Student: The target is the glycine cleavage system transcriptional repressor from Echinimonadaceae.

Target sequence: MKTIVISIIGPDRSGIVDEVSTCLIDHHGNWLGSSMSLMAGQFAGIVEASLPEQQLAGLTEQLQLLSNLTIHVADGSTQPQPEQSTLEFVVTANDRPGIVQQVSSCLAKLNINVLLLETECESAAHFGGNLFHARINAALPEQLTAEDVWAALEALSDDLMIDQDIV

Starting minibinder: SEEERARERLLERLERGYPKLYALMKRMGLSLRDVPPAVLEEVLELLESKESPEAKRKAVFAVFAYLRGRRAAFDRLMAEARAQ

Predicted structure:
Amino acid sequence: MKTIVISIIGPDRSGIVDEVSTCLIDHHGNWLGSSMSLMAGQFAGIVEASLPEQQLAGLTEQLQLLSNLTIHVADGSTQPQPEQSTLEFVVTANDRPGIVQQVSSCLAKLNINVLLLETECESAAHFGGNLFHARINAALPEQLTAEDVWAALEALSDDLMIDQDIV
Amino acid sequence: SEEERARERLLERLERGYPKLYALMKRMGLSLRDVPPAVLEEVLELLESKESPEAKRKAVFAVFAYLRGRRAAFDRLMAEARAQ
Repeated sequence: MKTIVISIIGPDRSGIVDEVSTCLIDHHGNWLGSSMSLMAGQFAGIVEASLPEQQLAGLTEQLQLLSNLTIHVADGSTQPQPEQSTLEFVVTANDRPGIVQQVSSCLAKLNINVLLLETECESAAHFGGNLFHARINAALPEQLTAEDVWAALEALSDDLMIDQDIV
Repeated sequence: SEEERARERLLERLERGYPKLYALMKRMGLSLRDVPPAVLEEVLELLESKESPEAKRKAVFAVFAYLRGRRAAFDRLMAEARAQ
């Protein structure tokens, strides 16, 4: 059994997930996990899967035949993940140019590995403007605490909130 | 306690007078029970004196800054909101 990661992107239509999952079943694959979304008319994401190594070439060929999808197959790791503290939180701030770059740069300077980043811009009509939200799962270096992360992010601006109580 | 009763009355004023703002504060996870009554009163007086959506937004961020111990950020946000 070989572990792979499949990335997909293409114009949204019904049946994309079914077509990809059918390709996996046809090649004796196991769907292990995934993260996929519709954004601005494009459906995109990644699938972690396992299958017999001799089936990989056939699966890859069949996936490339799916209409209006760009697909890439990458090798996956089966090694145990290094043990690290993880942190889940939401950043809320006034939406402004560069906010994503500022947040991501802040985390990168701390050697934080971002495991998940989901962002959105929310219209807050009673505030007269837009709010930026980022839901983040992060793996921390051993010596770094959550408070170190909060202090660094809060130094970016006064108009920034962090919610560590994930709903 | 006297402090807790004062906080509860101020939170009731906030919820009754600014239900959308109160709902936003709750959705964002602000622990309003940890805000001293004097700070809540200062925020309410600002909200009651300003019609500006910008001032209301700054008040929300100011409460969060206070709860995080960021007193300088709180002071700056409140001053900016009053200048609206």

Tutor: All structures and outcomes here are computed predictions, plausible but unverified by measurement.

Student: After p.Lys20Pro in the binder's helix 2, does predicted binding go down?

Tutor: No, it stays about level. Proline rests against target His126, as lysine does, so that contact apparently doesn't require lysine. The starting design stays.

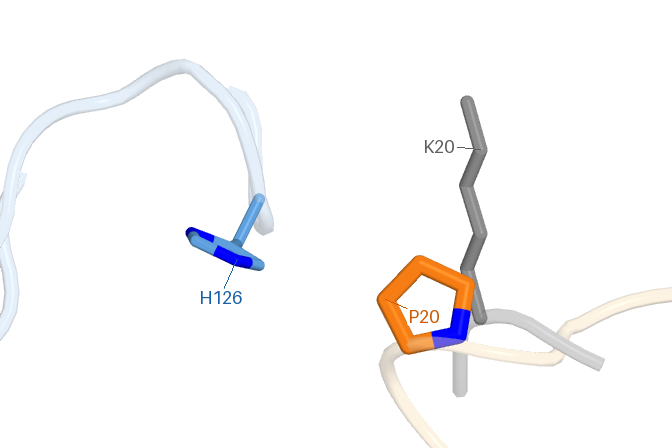
p.Lys20Pro beside target His126, with the old side chain gray, the new one orange and target residues blue. Each close-up shows one of several predicted models, with close polar atoms joined by dashes; the description keeps to bonds found in a majority of the models.

Student: Is the p.Glu54Arg mutant, in helix 4, a weaker or stronger partner?

Tutor: Weaker, the predictions suggest, so it is dropped. Glu54 has no stable contact with the target, and the mutant cannot be placed reliably, so contacts don't explain the result.

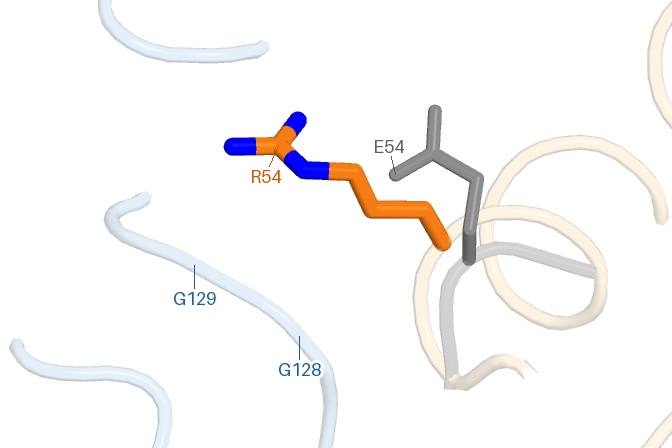
p.Glu54Arg with target Gly128 and Gly129.

Student: Is p.Phe64Tyr, also in helix 4, an improvement over the starting design?

Tutor: Yes, a predicted improvement, and it is kept. Phenylalanine lies against target Leu160, Met161 and Ile162. Tyrosine retains the last two and hydrogen-bonds to target Glu154 and the Ile162 backbone. The site seems to suit a ring with a polar tip, which offers both packing and hydrogen bonds.

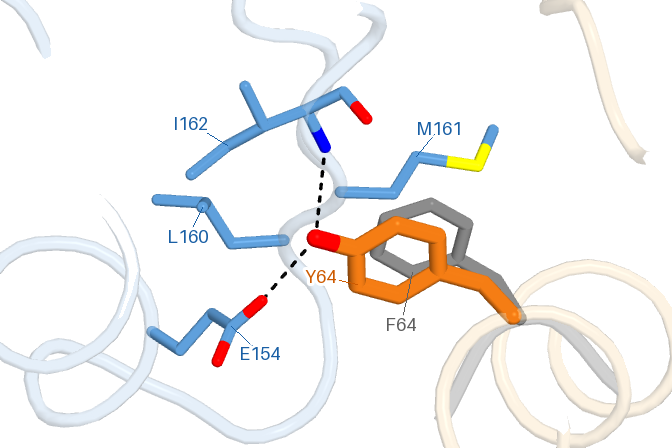
p.Phe64Tyr with target Glu154, Leu160, Met161 and Ile162.

Student: Does adding p.Arg57Lys in helix 4 disrupt association?

Tutor: No, modelled association is promoted, and the mutation carries forward. Arginine hydrogen-bonds to target Asn94 and the backbones of Phe127, Gly129 and Asn130. Lysine keeps the Asn94 bond and the packing against target Phe127 and Leu131, but here lacks those backbone bonds. The contacts alone don't explain the gain.

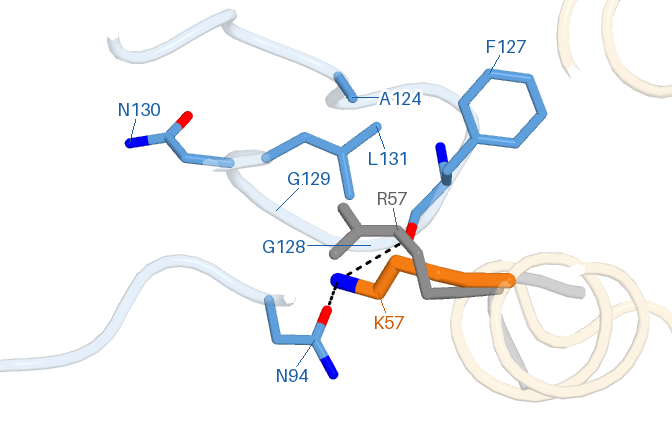
p.Arg57Lys with target Asn94 and the stretch from Phe127 to Leu131.

Student: After p.Leu24Phe in helix 2, does binding go down?

Tutor: No, it is predicted to rise, making this the best design so far. Leucine touches target Phe127 and Leu131, while phenylalanine also reaches Met161. The larger ring probably spans this hydrophobic patch more fully.

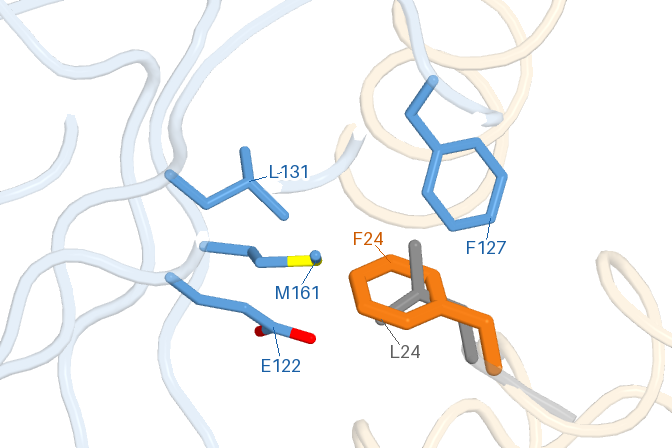
p.Leu24Phe with target Glu122, Phe127, Leu131 and Met161.

Student: Is the p.Gly29Ile mutant, in the loop after helix 2, a weaker or stronger partner?

Tutor: Weaker, as modelled, so glycine stays. Glycine only grazes target Asp163, and isoleucine finds no lasting partner. Binder Met28 also loses target His133. A branched hydrocarbon presumably has little to offer an acidic neighbor.

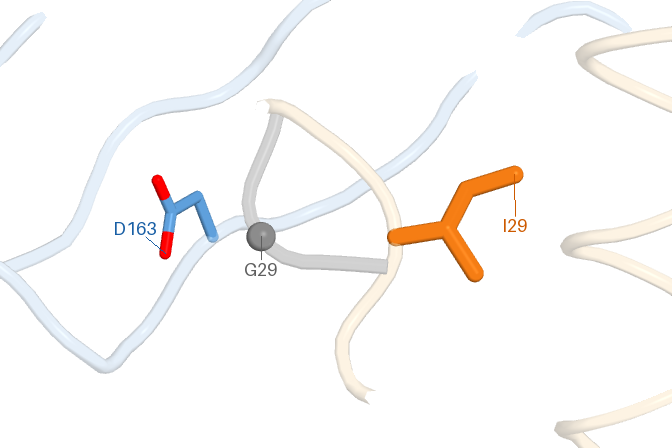
p.Gly29Ile with target Asp163.

Student: Is p.Tyr64Arg an improvement over the best design so far?

Tutor: No, it's predicted to be a large step backward, and tyrosine stays. Arginine still touches target Met161 and bonds to the Ile162 backbone, but loses the Glu154 hydrogen bond and the packing against Glu154 and Ile162. Even near an acid, positive charge seems a poor substitute for the ring.

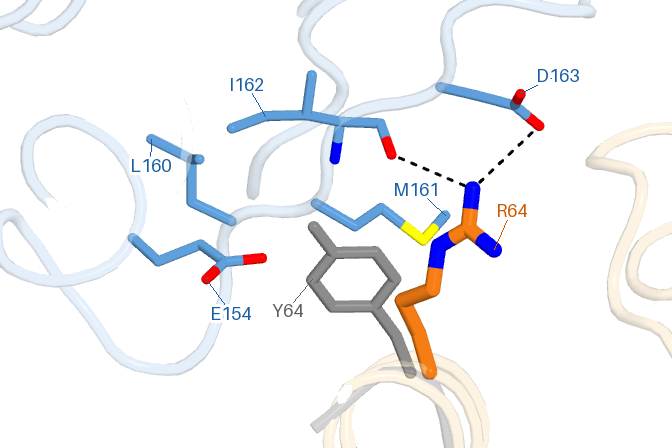
p.Tyr64Arg with target Glu154 and Leu160 through Asp163.

Student: Does p.Leu77Lys in helix 5 disrupt association?

Tutor: Yes, computed association suffers, so leucine remains. Both side chains lean on target Asp158, and lysine adds a salt bridge to Asp159. However, binder Arg70 loses its bond to the target's Glu154 backbone. The new charge pair may not repay that loss.

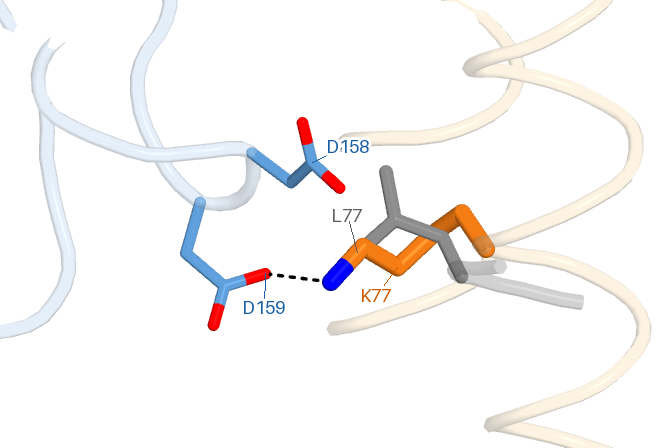
p.Leu77Lys with target Asp158 and Asp159.

Student: After p.Phe61Met in helix 4, does binding go down?

Tutor: Yes, predicted binding falls sharply, and the mutant is discarded. Phenylalanine contacts target Ala93, Leu131, Asp159, Leu160 and Met161, whereas methionine keeps only Asp159 and Met161. Binder Lys58 also loses its salt bridge to target Asp159. A slender, flexible chain probably cannot fill the space the ring occupies.

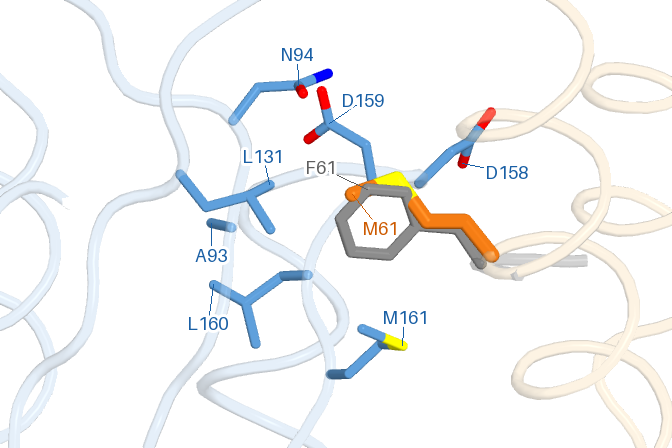
p.Phe61Met with target Ala93, Leu131 and Asp158 through Met161.

Student: Is the p.Phe24Val mutant a weaker or stronger partner?

Tutor: Weaker, by prediction, so phenylalanine stays. Valine leaves target Phe127, Leu131 and Met161 and meets Asp163 instead. The binder shifts, its Arg27 trading target Glu122 for Asp163. Valine is likely too short to anchor helix 2 on the hydrophobic patch.

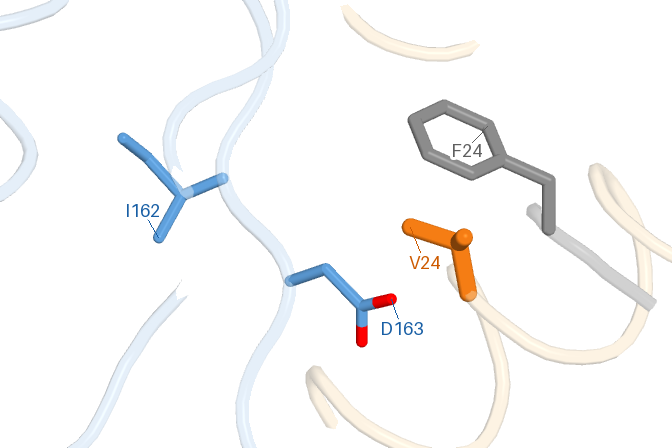
p.Phe24Val with target Ile162 and Asp163, the old binder overlaid on the new pose.

Student: Is p.Val60His in helix 4 an improvement over the best design so far?

Tutor: No, it's a major predicted setback, and is not kept. Valine sits against target Met161, which histidine hardly brushes. Binder Leu21 and Phe24 both lose target Phex127, and Phe24 also loses target Leu131. The bulkier, more polar ring may unsettle the neighboring hydrophobic packing.

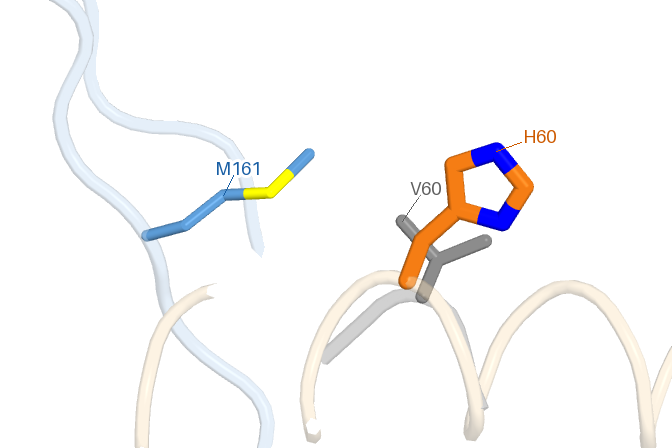
p.Val60His with target Met161.

Student: Does p.Gly29His disrupt association?

Tutor: No, association is expected to strengthen, and histidine carries forward. Where glycine merely skims target Asp163, histidine hydrogen-bonds to it and nestles against both Asp163 and Asp165. Binder Met28 loses target His133, just as with isoleucine, so that loss doesn't distinguish the two mutants. The likely advantage is a polar side chain that can engage these acids.

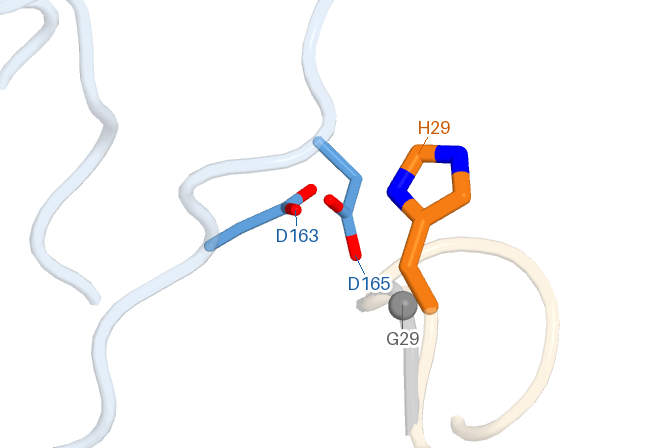
p.Gly29His with target Asp163 and Asp165.

Student: After p.Phe61Arg, does binding go down?

Tutor: Yes, modelled binding drops steeply, so phenylalanine is retained. No dependable arrangement of the complex emerges, leaving arginine's contacts unknown. Together with the methionine result, this suggests that the largely nonpolar site around target Ala93, Leu131 and Met161 prefers an aromatic ring, despite the acids nearby.

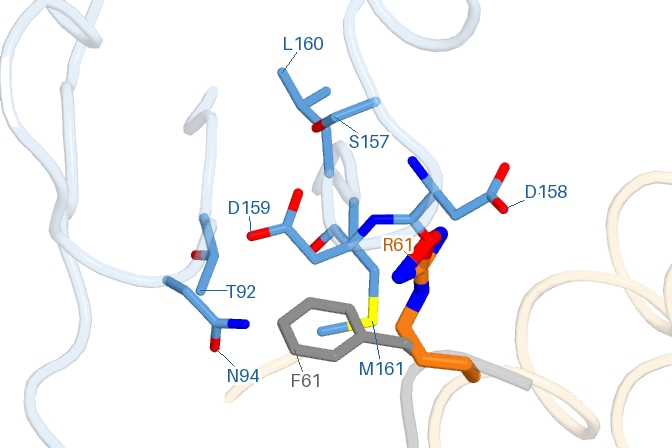
p.Phe61Arg with target Thr92, Asn94 and Ser157 through Met161.

Student: Is the p.Phe24Asn mutant a weaker or stronger partner?

Tutor: Much weaker, the predictions say, and it is set aside. Asparagine keeps target Phe127 but loses Leu131 and Met161. With phenylalanine ahead of leucine, valine and asparagine, this position appears to reward both size and hydrophobicity.

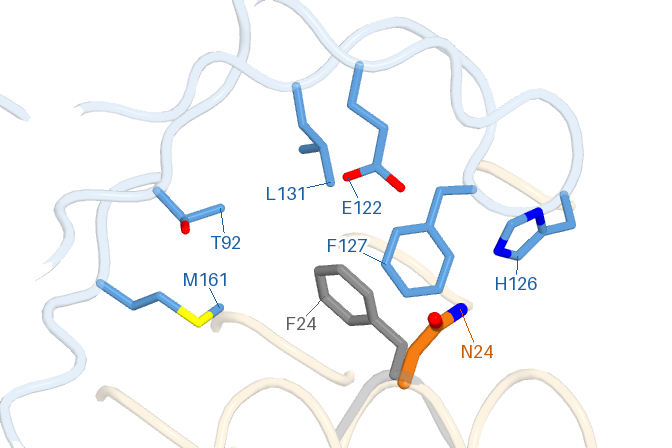
p.Phe24Asn with target residues including Phe127, Leu131 and Met161.

Student: Is p.Arg76Phe in helix 5 an improvement over the best design so far?

Tutor: No, it's computed to be far worse, so arginine stays. Phenylalanine still touches target Asp158 but cannot replace arginine's salt bridge to it. Elsewhere, binder Phe24 loses target Met161, and binder Phe61 loses target Leu131. This acidic loop seems to need a charge partner at this position.

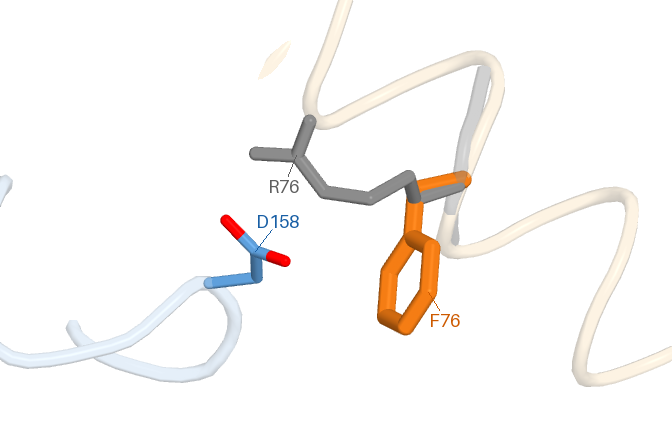
p.Arg76Phe with target Asp158.

Student: Does p.Leu21Glu in helix 2 disrupt association?

Tutor: No, predicted association is essentially unaffected, and leucine stays. Both residues lie against target Phe127. Glutamate's methylene groups may supply enough surface for that contact.

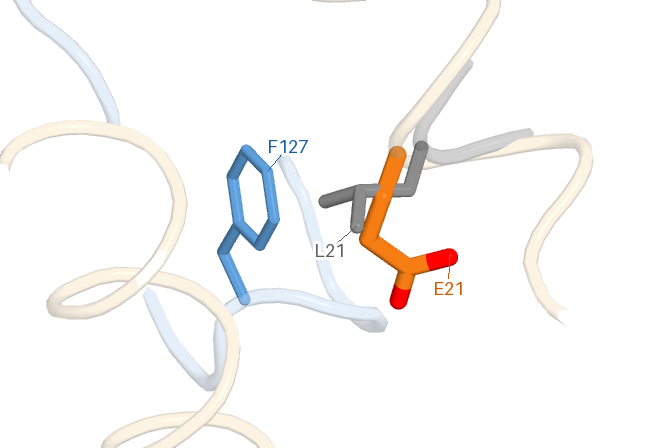
p.Leu21Glu with target Phe127.

Student: Which design is best overall?

Tutor: The one carrying p.Leu24Phe + p.Gly29His + p.Arg57Lys + p.Phe64Tyr. It is predicted to be far better than the start, with a confidently modelled interface.

Final sequence: SEEERARERLLERLERGYPKLYAFMKRMHLSLRDVPPAVLEEVLELLESKESPEAKKKAVFAVYAYLRGRRAAFDRLMAEARAQ

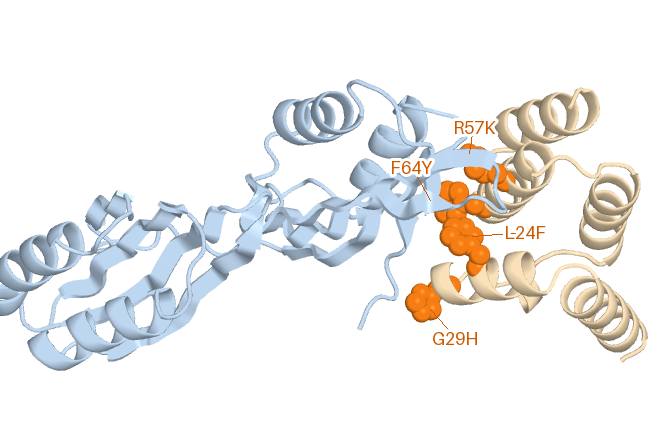
The final complex, with the target pale blue, the binder pale orange and the side chains that differ from the start as orange spheres.

Student: What does this target want from a binder?

Tutor: The predictions favor a hydrophobic center with well-matched polar partners around it. Binder positions 24 and 61 do best with aromatic rings, which share target Leu131 and Met161, with Phe24 also reaching target Phe127. Compact, nonpolar Val60 sits alongside them. At binder position 64, tyrosine combines a ring with hydrogen bonds to target Glu154 and the Ile162 backbone.

Around that center, they favor histidine at 29 for target Asp163, lysine over arginine at 57 beside target Asn94, and arginine at 76 for target Asp158. Binder Arg27, Arg68 and Arg70 also form salt bridges, though no mutant tests their importance. Positions 20 and 21 each tolerate the one substitution tried.

The predictions argue against replacing the rings at 24, 61 or 64 with smaller or more flexible side chains, putting histidine at 60, or placing hydrophobic groups at 29 or 76. Nor do they favor adding positive charge just because the target surface is acidic: arginine at 54, 61 or 64 and lysine at 77 all fare worse.